Client: The target is a protein-tyrosine-phosphatase from Anaerolinea thermophila, and the site mixes aromatic rings with charges of both signs. How does a small binder cover the rings while accommodating the charges?

The target sequence is: MEHQNHRHKILFVCTGNICRSPMAEAIFQHLVKQAGVENHFEVASAATTSWEVGEPPHPGTLSVLKKHGIPINPTKRAVKITPRDLEYYDHILVMDSDNVRALKGFDKVQRLTHFAPPGSPQDIPDPYYTGDFDEVFDLIHASCQNLLKHFQKDDESTS

The starting binder, 67 residues long, is: KTFEERLEDAFETLAEDPDLGFTEEGKALVRRYLLHIAPKYFPGATDEQLAAMVDEKIAAEMERYRQ

This is the structural model for those sequences.
């Protein structure tokens, strides 16, 4: 069985890997599980900086995920993206312009909000500073729903 | 991590980003982060004391990186 060779490898990236990208990782993992296609995806998250390396997800991220019944790996800790990650993952999805700048020159890098509904902001606000984890959850969730639809449409077309 | 280690990590990030670097934008990014975490490290300091301390440490690090 070669399911590992056909998996879409997805890396969500934000500045610290404690707020937005662990939230996106948990949301997308949940969505693929609910759609019955979990075996087609490998999902992870990382930071552009070492600022919070080793820290667990932010309590605000944990709280909003719990509010929506979305599980998160309880041992997840912040890690910094490596050059090996840039080669390994098929899609690297970033949250804002600071993340785009930090990963400048890598063609796999794309804003998660590329998949956001029309009229959405291009940058996902950093709730580490704003404190508004609900706003960020809604934007990430909608973007992840459309991201999953994108992959399912592609899989049907090429299979 | 100590506060000093977090300061070093923050400035290392700016040094690694040629578009941001030691600009006023880069300094502001670091300042916002350090002011956000500082109460945890200095629990009795007023906001004014934290700002003064953070600005002093940022100034010192900027001089170290500038040569």
């Amino acid at each position: 069985m070669e399911h590992q060779n056909h998996r879409h490898k997805i890396l969500f990236v934000c500045t610290g890997n404690i707020c937005r990208s662990p939230m996106a990782e948990a949301i997308f993992q949940h969505l693929v599980k609910q759609a019955g296609v979990e075996n087609h995806f490998e999902v992870a998250s990382a930071a552009t900086t070492s600022w919070e390396v080793g820290e667990p997800p932010h309590p605000g991220t944990l709280s909003v995920l719990k509010k929506h019944g979305i599980p998160i790996n309880p041992t997840k800790r912040a890690v910094k993206i490596t050059p090996r990650d840039l080669e390994y993952y098929d899609h690297i999805l970033v949250m804002d312009s600071d993340n785009v700048r930090a990963l400048k020159g890598f063609d796999k890098v794309q804003r998660l909000t590329h998949f956001a509904p029309p009229g959405s902001p291009q940058d996902i606000p950093d709730p580490y500073y704003t404190g508004d984890f609900d706003e960020v959850f809604d934007l990430i969730h909608a973007s992840c729903q459309n991201l999953l639809k994108h992959f399912q449409k592609d899989d049907e077309s090429t299979s | 991590k100590t506060f000093e280690e977090r300061l070093e990590d923050a400035f290392e990030t700016l040094a690694e980003d040629p578009d941001l670097g030691f600009t006023e934008e880069g300094k502001a990014l670091v300042r916002r982060y350090l002011l956000h975490i500082a109460p945890k490290y200095f629990p009795g300091a007023t906001d004014e004391q934290l700002a003064a301390m953070v600005d002093e440490k940022i100034a010192a690090e900027m001089e170290r990186y500038r040569q």

Consultant: Mostly through its first two helices. Every structure and outcome here is predicted, and none is measured.

Client: What does K1R+L20K+R32K+K57Q do?

Consultant: Binder K1 hydrogen-bonds to the target's S50 backbone, L20 lies against target R101, R32 meets target Y129, and K57 has no steady partner. Predicted affinity increases, making this the best design so far. R1 bonds to the target's W51 backbone, K32 keeps the ring contact, and K20 lets go. Binder E25 and L29 now reach target R101 and D98, which may offset lost salt bridges, but no single replacement can take credit.

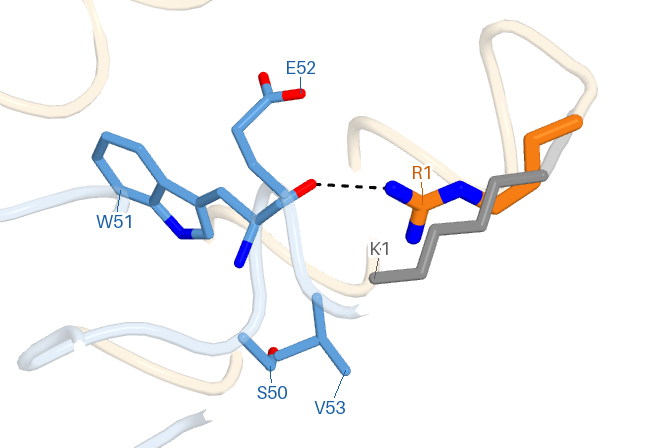
K1R near target S50, W51 and E52, with the old side chain gray, the new one orange and target residues blue. Here and below, any dashes link polar atoms that lie close in one sampled model; the description keeps to bonds found in a majority of the models.

Client: Building on that, R1K+F11Y?

Consultant: Binder R1 holds the target's W51 backbone, while F11 makes no lasting contact. This mutant ranks lower and is dropped. K1 bonds to the backbone of target S50 and W51, and Y11 stays unengaged, so the contacts don't explain the loss.

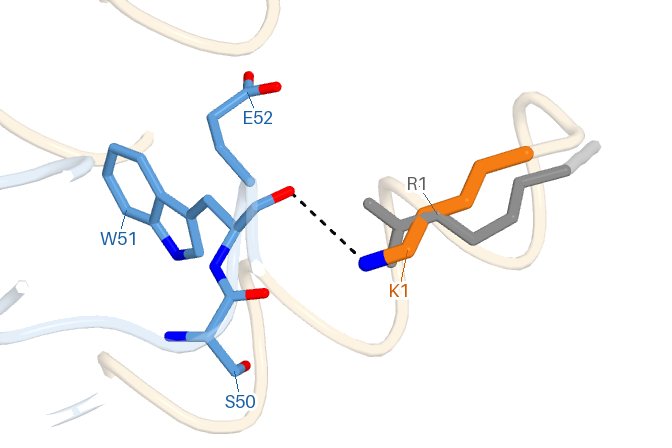
R1K beside target S50, W51 and E52.

Client: How about A10M+K32W?

Consultant: Binder A10 grazes target W51, and K32 rests against target Y129. The predicted loss is large, with no reliable placement of the binder. Either bulkier side chain could crowd the target's rings.

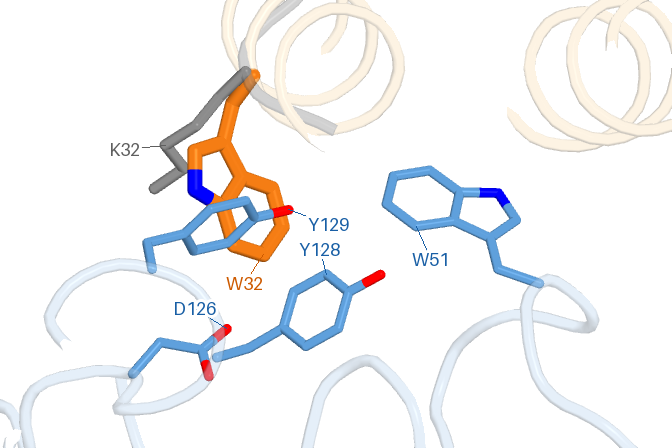
K32W overlaid on the earlier pose, near target W51, Y128 and Y129.

Client: And R1Y+E25Y?

Consultant: Binder R1 has its bond to target W51, and E25 leans on target R101. Predicted affinity decreases sharply. Y1 bonds to the target's V53 backbone instead, and Y25 contacts target D98 and R101, while binder L29 loses D98. The new contacts may be poor substitutes for those displaced.

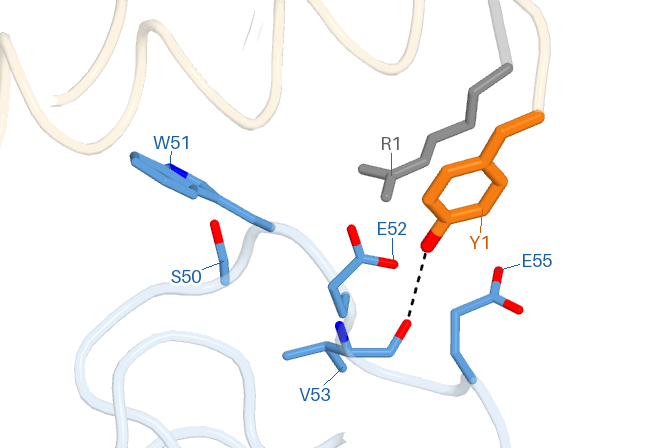
R1Y with target W51, V53 and E55.

Client: What happens with A10V+Y33M?

Consultant: Binder A10 sits at the edge of target W51. Binder Y33 touches that ring and target Y128, and hydrogen-bonds to target E52. The mutant ranks far lower, and its pose is uncertain. Methionine lacks tyrosine's flat ring and hydroxyl, though crowding by valine could also matter.

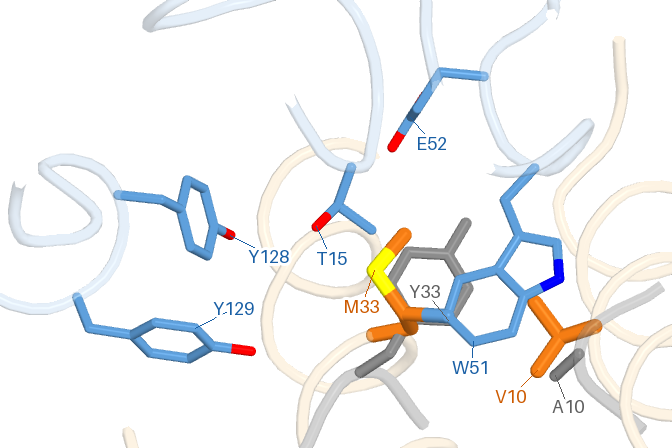
Y33M+A10V around target W51, E52 and Y128.

Client: What about R1H+A10G+E16Y+E25K?

Consultant: Binder R1 and A10 contact target W51, E16 has no steady partner here, and E25 meets target R101. A large predicted loss follows, without a dependable pose. Lysine may repel that arginine, and glycine may loosen the first helix.

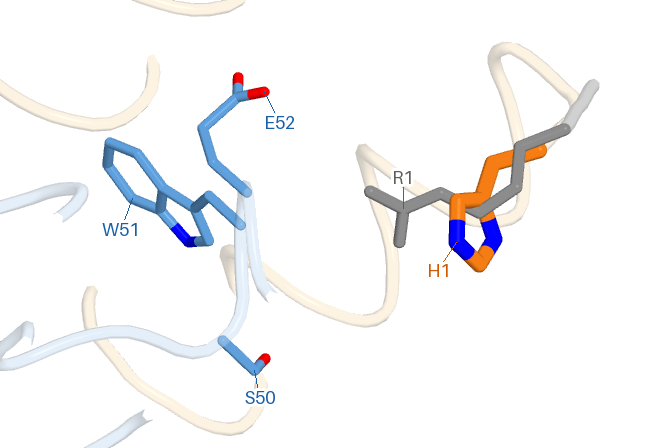
R1H superimposed on the earlier pose, by target S50, W51 and E52.

Client: How does R1K+E61M fare?

Consultant: Binder R1 bonds to the target's W51 backbone, and E61, in the third helix, has no target partner. Predicted affinity increases, and both replacements are kept. K1 again bonds to target S50 and W51, while binder P18 reaches target A102 and binder D19 pairs with target K104. Since R1K also appears in a lower-ranking mutant, the difference presumably comes from F11Y or E61M, acting indirectly.

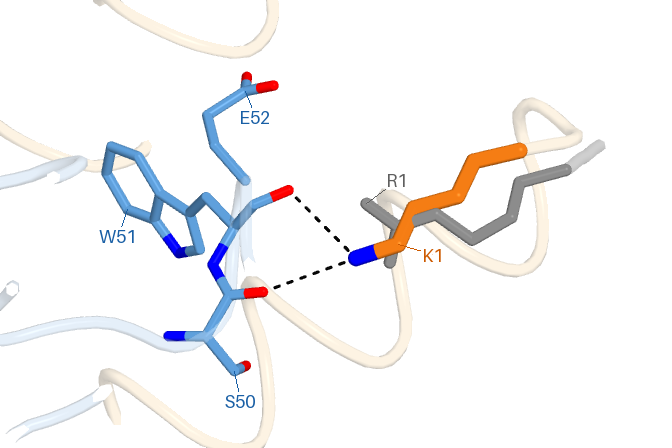
R1K alongside target S50, W51 and E52.

Client: From there, R6Y+E12K+E25K+K32Y?

Consultant: Binder R6 bonds to the target's W51 backbone and forms a salt bridge with target E52. Binder E12 engages target S50 and K80, while E25 and K32 touch target R101 and Y129. This one ranks much lower, with no trustworthy pose. Losing salt bridges and placing lysines opposite positive target residues are plausible causes.

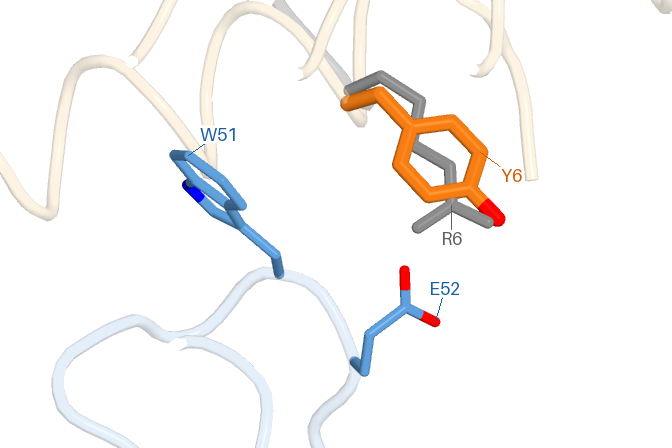
R6Y laid over the earlier pose, next to target W51 and E52.

Client: What comes of D17N+P18V?

Consultant: Binder D17 has no stable contact at this stage, and P18 touches target A102. The result is a predicted gain, and this becomes the best design so far. Neither new residue holds the target, but binder K20 now bonds to the target's A102 backbone, and binder F22 settles against target R101 and K104. Changing the end of the first helix may reposition the following loop, outweighing the lost D19 salt bridge and Y33 hydrogen bond.

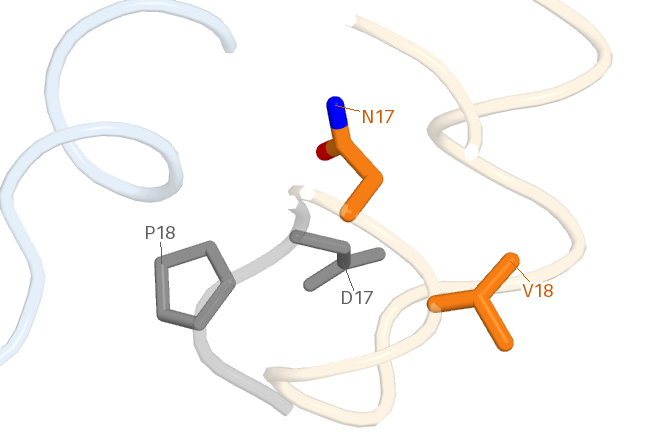
D17N+P18V, with the old binder laid onto the new pose and no target residue near enough to draw.

Client: Then K32R+H36K?

Consultant: Binder K32 meets target Y129. Binder H36 lies against target Y128 and Y129, bonding to the former's backbone. Predicted affinity is essentially unchanged, so neither is adopted. The new residues preserve those contacts, suggesting that long, polar side chains can substitute for each other here.

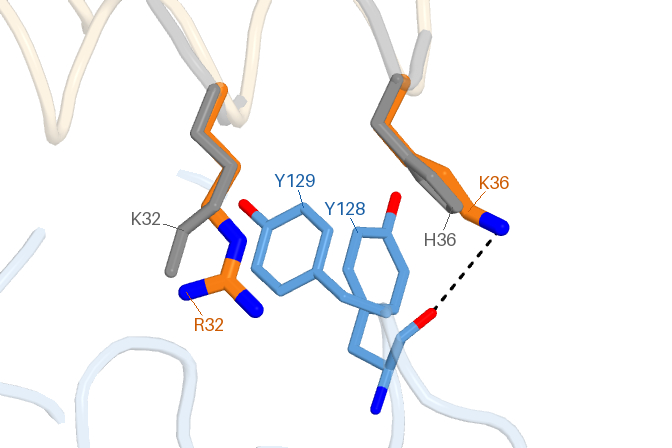
K32R+H36K against target Y128 and Y129.

Client: And E12L+K20R+F22W+Y33D?

Consultant: Binder E12 engages target S50 and K80, K20 bonds to target A102, F22 covers target R101 and K104, and Y33 touches target W51 and Y128. Predicted affinity decreases steeply, and the pose is unresolved. Aspartate removes a ring and puts negative charge near target E52, one possible cause among several.

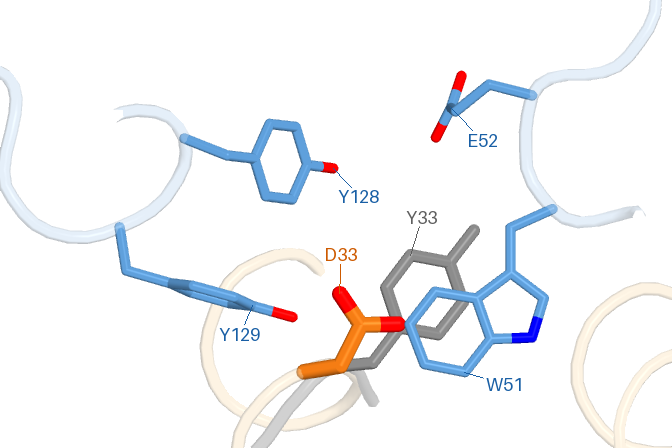
Y33D overlaid on the earlier pose, among target W51, E52 and Y128.

Client: What of R6G+A10F+E12R+L29V?

Consultant: Binder R6, A10 and L29 all contact target W51. R6 also pairs with target E52, L29 reaches target D98, and E12 pairs with target K80. The mutant ranks far lower and has no convincing placement. Trimming some side chains while enlarging another probably spoils the fit around the tryptophan, and the charge reversal may add repulsion.

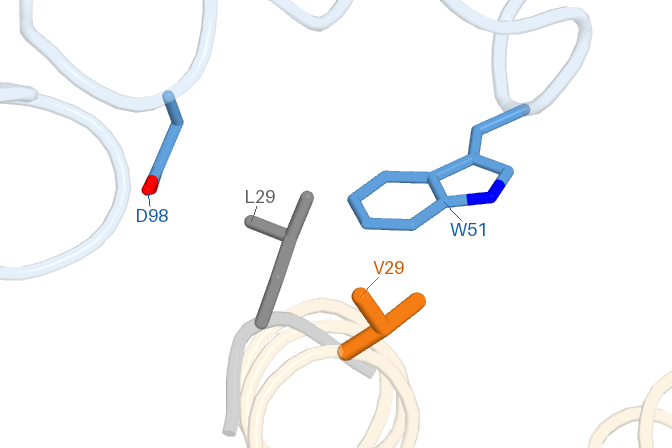
L29V near target W51 and D98.

Client: How does H36K+Q57K compare?

Consultant: Binder H36 contacts target Y128 and Y129, whereas Q57 has no target partner. It ranks about level, so the best design so far stays. K36 again reproduces histidine's contacts, suggesting that a ring is optional there. Binder Y33 regains its bond to target E52 as binder R6 loses its own.

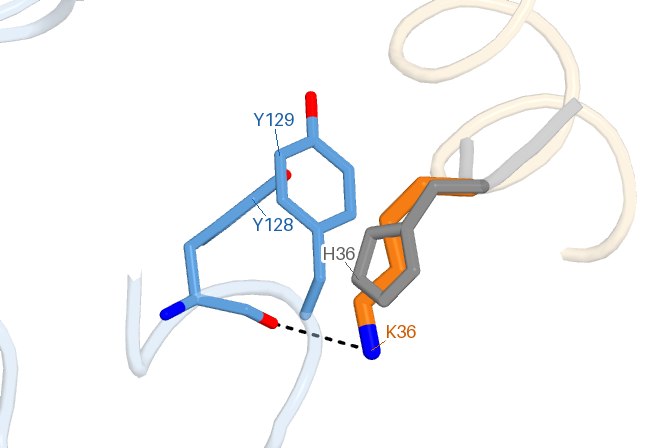
H36K beside target Y128 and Y129.

Client: What about K20Y+F22Y?

Consultant: Binder K20 bonds to the target's A102 backbone, and F22 lies across target R101 and K104. There is a large predicted loss. Y20 touches R101, but the backbone bond disappears and Y22 disengages. The added hydroxyl may fit poorly, or Y20 may displace its neighbor.

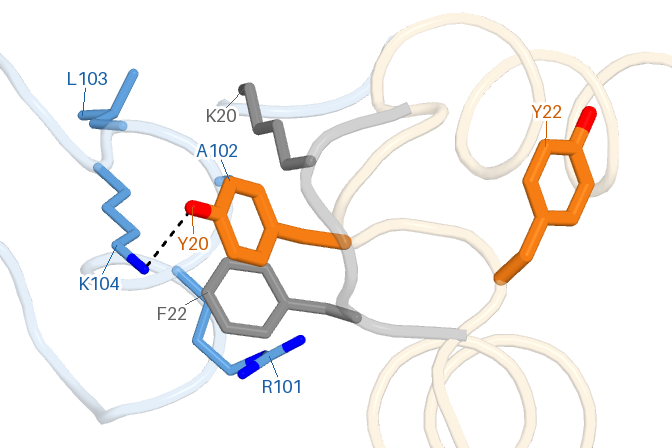
K20Y+F22Y with target R101, A102 and K104.

Client: And R6Q+T13S+E16R+F22K?

Consultant: Binder R6 pairs with target E52, T13 both touches and hydrogen-bonds to target W51, E16 now pairs with target K80, and F22 meets target R101 and K104. Predicted affinity decreases greatly, leaving no credible pose. Positive side chains would face positive patches, and serine lacks threonine's methyl group, so several causes are plausible.

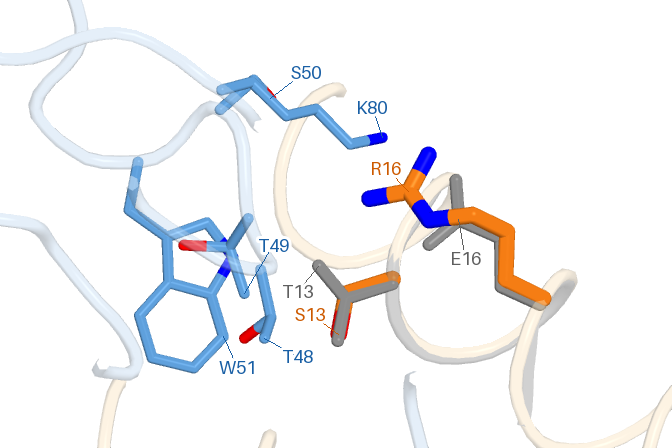
T13S+E16R superimposed on the earlier pose, near target S50, W51 and K80.

Client: What does R6Y+E16A+K32R+Y33R give?

Consultant: Binder R6 and E16 form salt bridges with target E52 and K80, K32 meets target Y129, and Y33 touches target W51 and Y128. It ranks far lower. R32 keeps its contact, and R33 touches W51 and pairs with E52, but loses Y128. Y6 and A16 have no partners, and binder K1, E12 and K20 each lose an interaction. The new salt bridge apparently cannot compensate.

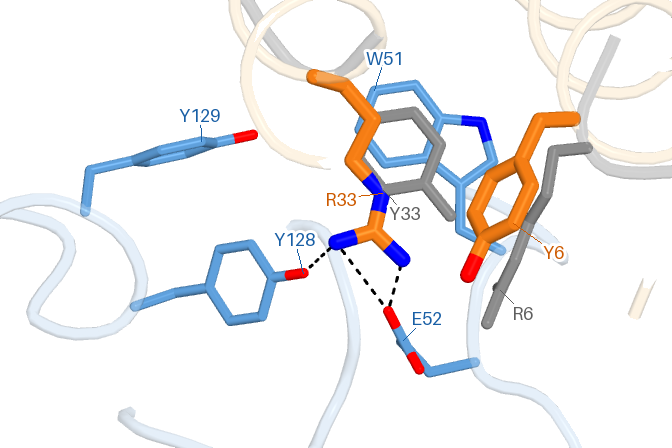
Y33R+R6Y around target W51, E52 and Y128.

Client: Which design is best overall?

Consultant: The one reached with D17N+P18V, which ranks far above the start and has a confidently predicted interface. Relative to the start, it carries D17N+P18V+L20K+R32K+K57Q+E61M.

Its sequence is: KTFEERLEDAFETLAENVDKGFTEEGKALVRKYLLHIAPKYFPGATDEQLAAMVDEQIAAMMERYRQ

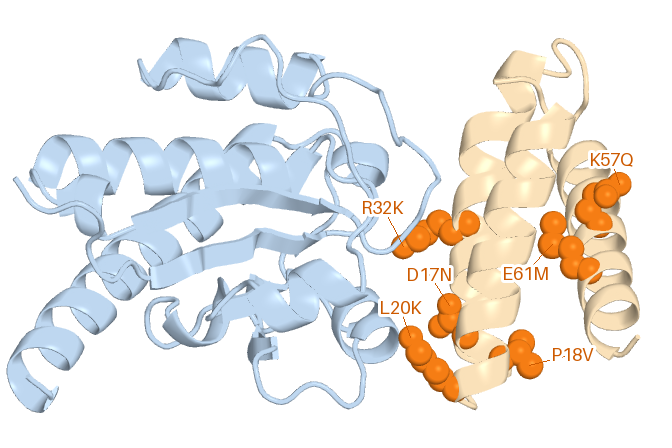
The final complex, with the target pale blue, the binder pale orange and side chains differing from the start as orange spheres.

Client: So what does this target want from a binder?

Consultant: The predictions favor surrounding target W51 with binder T13, L29 and aromatic Y33, leaving alanine at position 10, while K1 and R6 bond to the target's backbone. They favor complementary charges, with binder R6 facing target E52 and binder E12 and E16 facing target K80. Binder F22 and E25 suit target R101, with binder K20 bonding to A102 nearby. Against the target's tyrosines, binder position 32 accepts lysine or arginine, and 36 histidine or lysine.

They disfavor extra bulk at binder positions 10 and 32, losing the ring at 33, tyrosines at 20 and 22 together, and positive charges opposite target K80 or R101. Because every replacement comes with others, these preferences remain inferences.